# Substitutions in a minibinder against a Bacillota HMA domain-containing protein

The target was an HMA domain-containing protein from a Bacillota bacterium: MRAPGASCDTGHAITAADPRCGFTTRGVVRMKRQMFLFRDLTCPTCAAKLEASVRKMEGVRSASVSFATGALTVEYDEAVVSPEQIAQVVRALNLSVASVIDRPQG

The starting design was a helical minibinder of 67 residues: SDYEEAIEAYHEMGKKDGNYKEAAEIFVKNAKDNIKEFLKVLKELAKKNPEYREFYKPVKEYAEKLS

The site lay across the target's strands, where Met35, Leu37 and Ile101 formed a hydrophobic patch, bordered by Arg33, Arg39, Arg103 and a loop carrying Ala68 and Thr69. The binder laid its first helix over the patch, while its second and third helices met the neighbouring loops.

All structures and binding changes here came from computation, and none was measured experimentally. Each trial modified the best binder so far, called the template.

## Trial 1: Ala9→Pro

Ala9→Pro gave a large predicted loss. Ala9, in the first helix, had nestled against target Met35, Leu37 and Ile101, and with proline the binder could not be placed reliably. Proline lacks the amide hydrogen that a helix needs, so it probably distorted the backbone over the patch.

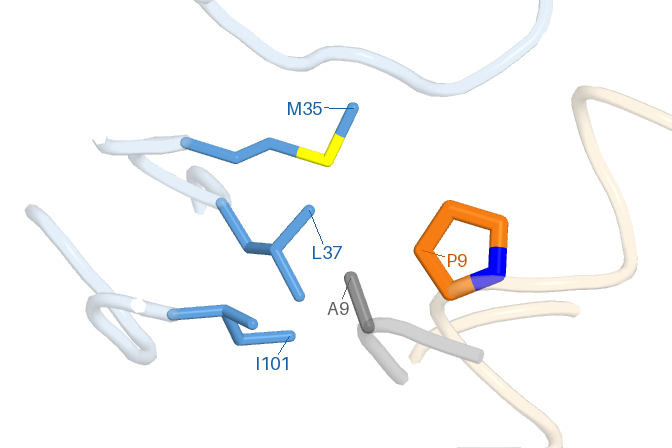
Ala9→Pro, with the old side chain in gray, the new one in orange, and target Met35, Leu37 and Ile101 in blue. In every panel, a dashed line is a polar contact in that particular model; some don't hold up in repeat predictions, and the text doesn't count them.

## Trial 2: Tyr3→Met and Asp17→Lys

Tyr3→Met with Asp17→Lys was predicted to be beneficial, and the variant became the template. Neither original residue, both in the first helix, had engaged the target consistently, nor did Met3. Lys17, however, hydrogen-bonded to the backbone of target Ala98, despite lying near the like-charged target Arg39. Binder Tyr10 also gained packing against target Thr69, while binder Lys32 left target Phe67. Lysine's longer reach is a plausible explanation, though it was not tested alone.

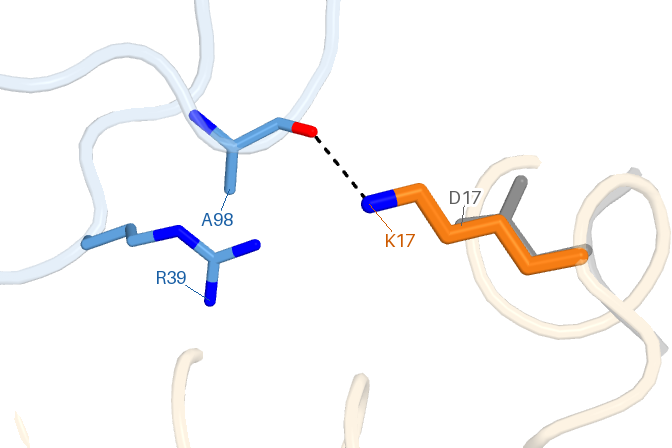
Asp17→Lys beside target Arg39 and Ala98.

## Trial 3: Glu8→Gly and Asn30→Glu

A large predicted loss followed Glu8→Gly with Asn30→Glu. Glu8 had formed a salt bridge with target Arg103. Asn30, in the second helix, had rested on target Gly70 and hydrogen-bonded to the backbone of target Phe38 and Leu41. No dependable complex emerged. Either change could have been responsible, since glycine loosens helices and glutamate cannot donate hydrogen bonds as asparagine does.

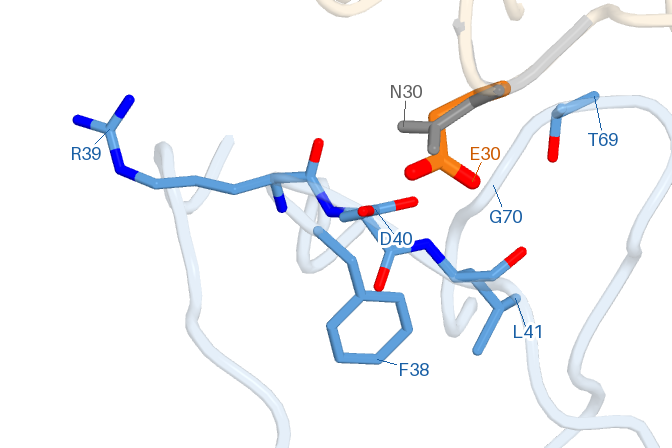
Asn30→Glu laid onto the earlier design's pose, near target Phe38, Leu41 and Gly70.

## Trial 4: Ala9→Lys and Glu12→Phe

Ala9→Lys with Glu12→Phe was predicted to be strongly deleterious. Both original residues had touched target Ile101, and the variant found no convincing binding mode. Lysine presumably forced a long, charged chain into the hydrophobic space that alanine had occupied, although the phenylalanine may have contributed.

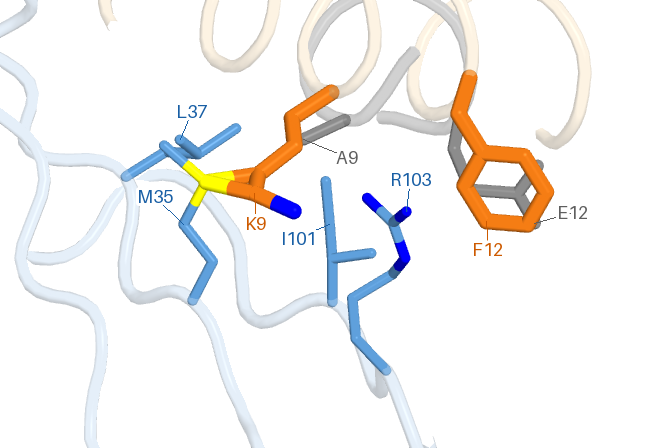
Ala9→Lys and Glu12→Phe with target Met35, Leu37, Ile101 and Arg103.

## Trial 5: Glu5→Pro and Ala9→Arg

Combining Glu5→Pro and Ala9→Arg produced a large predicted loss. Glu5 had paired with target Arg33 and Arg103 and leaned on target Met35, but the variant's placement was too uncertain to assign contacts. Removing that acid, straining the helix and adding a bulky cation near target arginines could all have mattered.

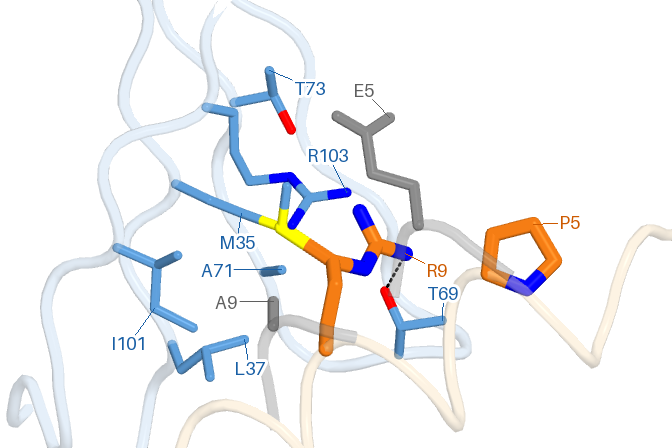
Glu5→Pro and Ala9→Arg facing target Met35, Leu37, Ile101 and Arg103.

## Trial 6: Glu5→Tyr and Phe38→Glu

Glu5→Tyr with Phe38→Glu was predicted to be highly deleterious. Tyr5 lay against target Met35 and Arg103 but could not replace the salt bridges. In the third helix, binder Phe38 had covered target Ala68 and Thr69, which Glu38 only grazed. Binder Tyr10 also lost its packing against target Thr69. The cost may have combined lost charge pairing with poorer coverage of the loop.

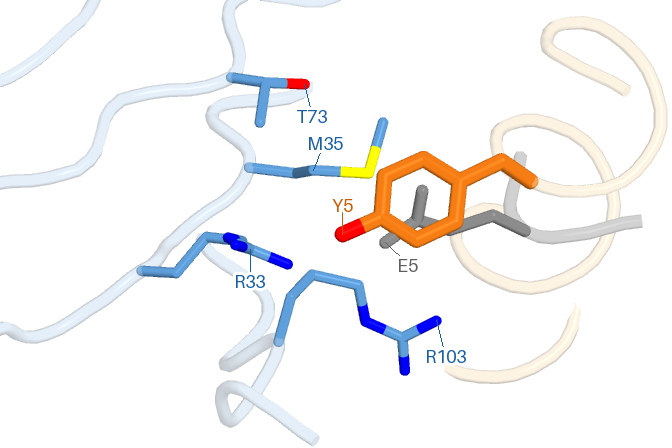
Glu5→Tyr among target Arg33, Met35, Thr73 and Arg103.

## Trial 7: Asn34→His and Phe38→Val

Asn34→His with Phe38→Val was predicted to be roughly neutral, so the template stayed. His34, in a binder loop, settled against target Ala68, which asparagine had only brushed, while the shorter Val38 lost touch with the target. Binder Met3 reached target Thr69, and binder Tyr10 traded its packing there for a hydrogen bond to the backbone of target Gly70. These shifts may have offset one another.

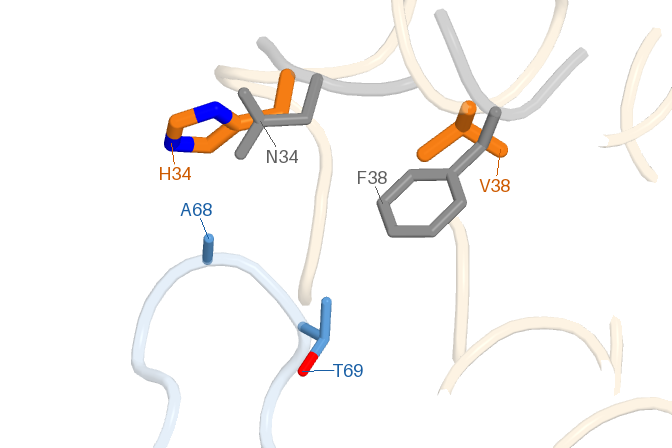
Asn34→His and Phe38→Val beside target Ala68 and Thr69.

## Trial 8: Tyr10→Gln and Asn34→Tyr

Tyr10→Gln with Asn34→Tyr brought a large predicted loss, with no trustworthy pose. Tyr10, in the first helix, had packed against target Leu37 and Thr69 and hydrogen-bonded to the latter's backbone, whereas Asn34 had been marginal. Losing the ring at position 10 seemed the likelier cause, but added bulk at 34 could not be excluded.

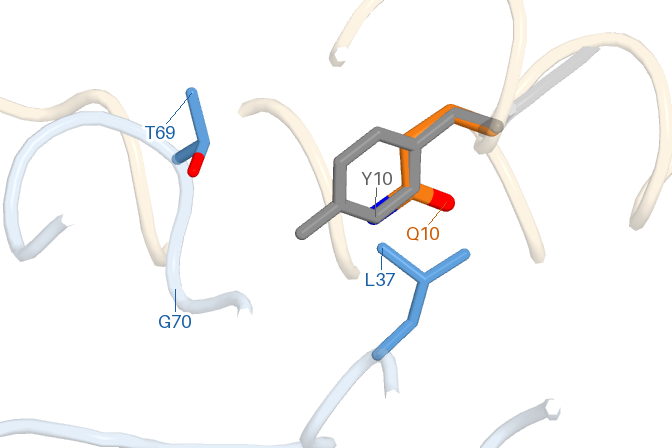
Tyr10→Gln near target Leu37, Thr69 and Gly70.

## Trial 9: Ala6→Gly and Tyr10→Gln

Pairing Ala6→Gly with Tyr10→Gln was predicted to be strongly deleterious, and the binder's position was again unresolved. Glycine removed the methyl group that had touched target Thr69 and may have loosened the first helix. The recurrence strengthened the case against Gln10 without isolating it.

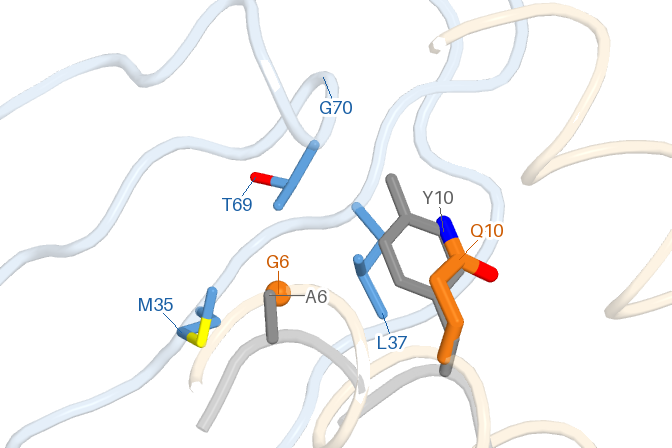
Ala6→Gly and Tyr10→Gln with target Met35, Leu37, Thr69 and Gly70.

## Trial 10: Tyr10→Arg and Lys17→Tyr

For Tyr10→Arg with Lys17→Tyr, the predicted loss was large. Arg10 still touched target Leu37 and hydrogen-bonded to the target backbone at Phe38, Thr69 and Gly70. Tyr17 rested on target Ser99 but lacked lysine's bond to target Ala98. Further along the helix, binder Glu5 lost target Arg33 and Met35, and binder Ala9 lost target Ile101. The helix appeared less well seated despite its new hydrogen bonds.

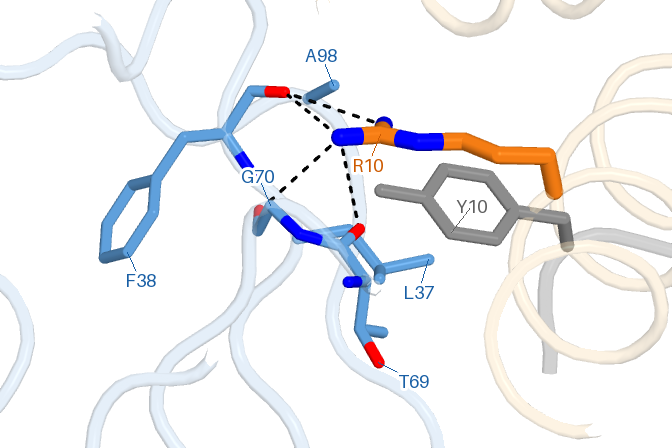
Tyr10→Arg among target Leu37, Phe38, Thr69, Gly70 and Ala98.

## Trial 11: Glu5→Asp and Phe38→Trp

Glu5→Asp with Phe38→Trp was predicted to be deleterious, though less severely. Asp5 kept the salt bridges to target Arg33 and Arg103 but no longer reached target Met35. Trp38 held target Thr69 and lost target Ala68, while binder Tyr10 stopped packing against target Thr69. Both substitutions preserved chemical character, suggesting that shape mattered too.

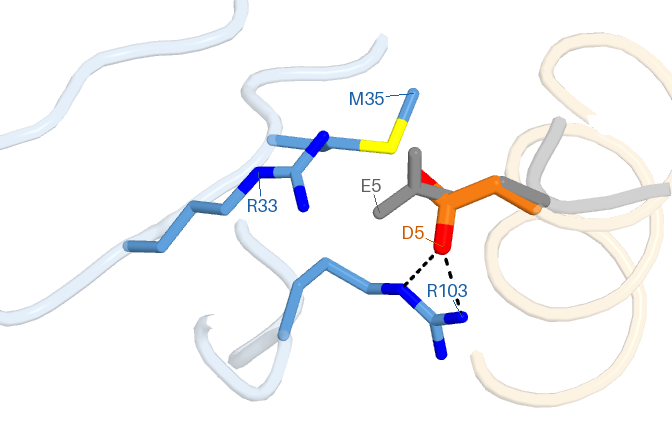
Glu5→Asp with target Arg33, Met35 and Arg103.

## Trial 12: His11→Phe and Asp33→Tyr

His11→Phe with Asp33→Tyr yielded a predicted gain, and both were carried into the template. Neither position, in the first helix and a loop respectively, made lasting contact with the target before or after. The contacts did not explain the gain. Binder Tyr10 even lost its packing against target Thr69, so that interaction appeared dispensable.

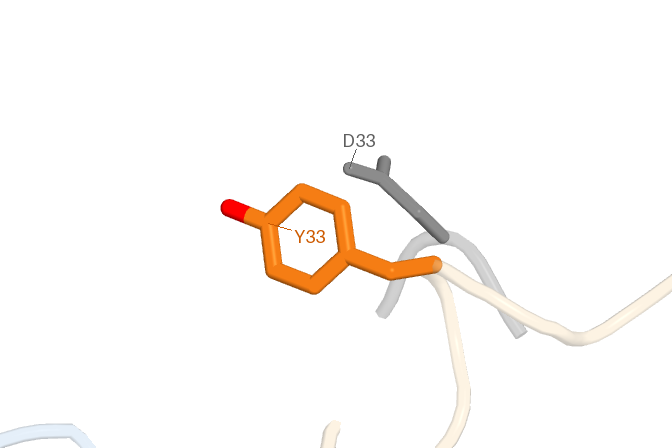
Asp33→Tyr, with no target residue near enough to draw.

## Trial 13: Glu12→Lys

On its own, Glu12→Lys caused a large predicted loss. Lysine kept this first-helix position against target Ile101 but brought a positive charge close to target Arg103, and binder Glu5 slipped off target Met35. Electrostatic repulsion was the simplest interpretation.

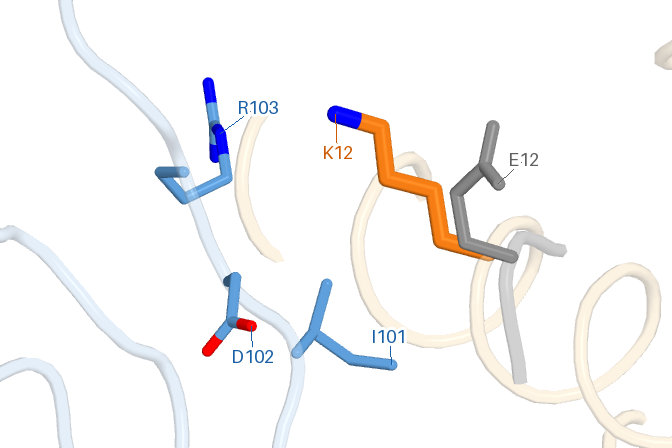
Glu12→Lys beside target Ile101, Asp102 and Arg103.

## Trial 14: Ala9→Tyr and Asn34→Leu

Ala9→Tyr with Asn34→Leu was predicted to be highly deleterious, leaving no reliable complex. An aromatic ring probably could not fit where alanine had met target Met35, Leu37 and Ile101. The effect of leucine, replacing a glancing contact with target Ala68, could not be separated.

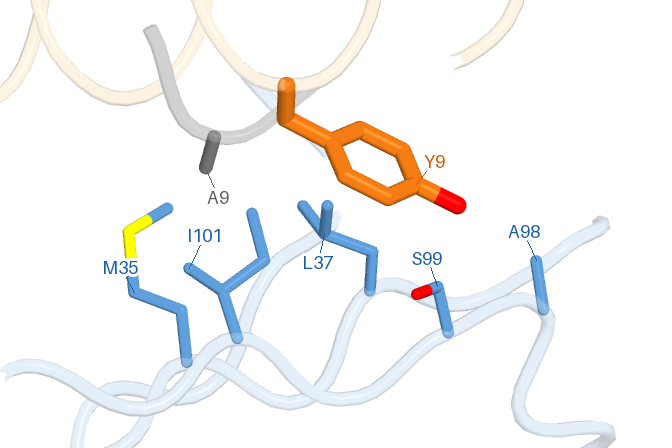
Ala9→Tyr facing target Met35, Leu37, Ala98, Ser99 and Ile101.

## Trial 15: Glu4→Arg

Glu4→Arg was predicted to be beneficial and entered the template. Neither side chain at this position, early in the first helix, engaged the target steadily. The only contact change was that binder Lys16 lost its hydrogen bond to target Ser99, which left the gain unexplained.

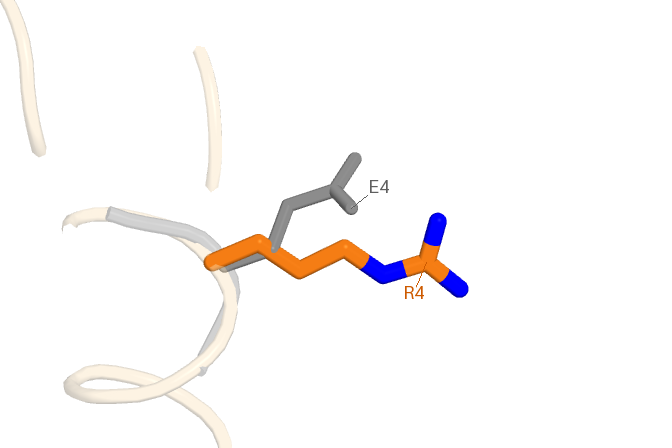
Glu4→Arg, with no target residue within drawing distance.

## Trial 16: Ala9→Leu

Ala9→Leu led to a large predicted loss, and the binder could not be positioned with confidence. Leucine favors helices and matches the hydrophobic character of target Met35, Leu37 and Ile101, so size was the likely problem. That reading also fitted lysine, arginine and tyrosine here, with proline adding a backbone defect.

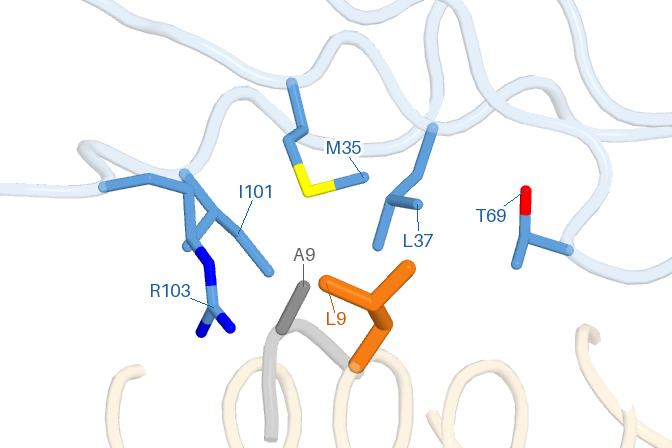
Ala9→Leu among target Met35, Leu37, Thr69, Ile101 and Arg103.

## Trial 17: Asn34→His and Glu61→Lys

Asn34→His with Glu61→Lys left predicted binding about unchanged, and neither was kept. His34 again made fuller contact with target Ala68, while position 61, in the fourth helix, stayed out of the interface. Extra packing at this edge seemed to add little.

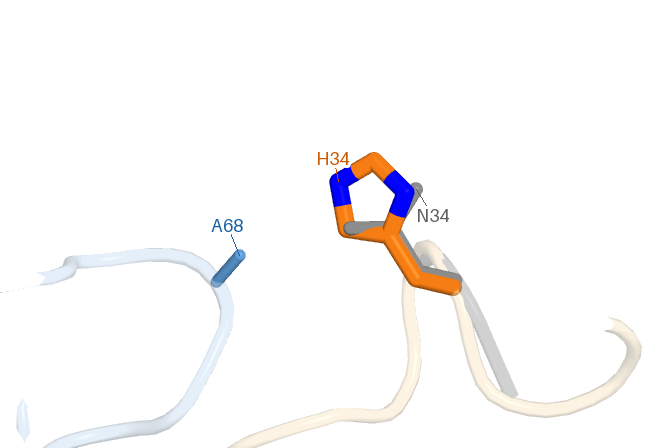
Asn34→His next to target Ala68.

## The final design

The best design came from trial 15 and carried Tyr3→Met, Glu4→Arg, His11→Phe, Asp17→Lys and Asp33→Tyr, together a large predicted gain over the start. Its interface was confidently modelled, although Lys17 was the only new residue in steady contact with the target.

Its sequence was: SDMREAIEAYFEMGKKKGNYKEAAEIFVKNAKYNIKEFLKVLKELAKKNPEYREFYKPVKEYAEKLS

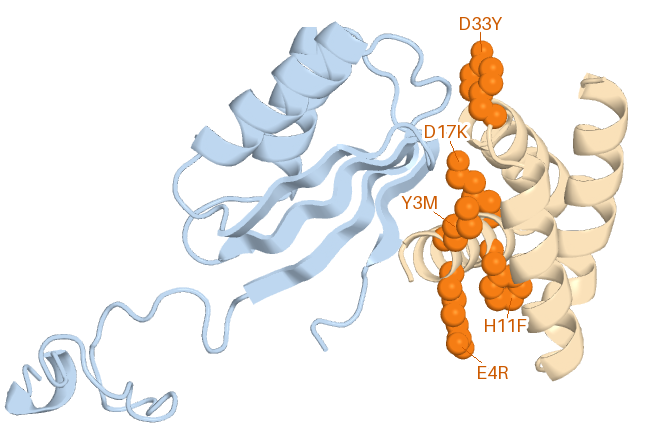
The final complex, with the target in pale blue, the binder in pale orange and side chains that differ from the start as orange spheres.

## What this target wants from a binder

The predictions favored an intact helix lying close against target Met35, Leu37 and Ile101, with a small alanine at binder position 9 and larger packing residues, Tyr10 and the untested Met13, alongside. They favored glutamate at binder position 12, near target Arg103, and apparently at 5, where it combined salt bridges with packing.

Evidence from paired substitutions, and therefore less certain, supported keeping binder Ala6 and Glu8, with Lys17 and Asn30 bonding to the target backbone. Phenylalanine suited binder position 38, though valine was tolerated alongside His34. Positions outside the interface also offered predicted gains.

The predictions argued most clearly against bulk or proline at binder position 9 and positive charge at 12, and more tentatively against giving up the aromatic ring at 10 or the acid at 5.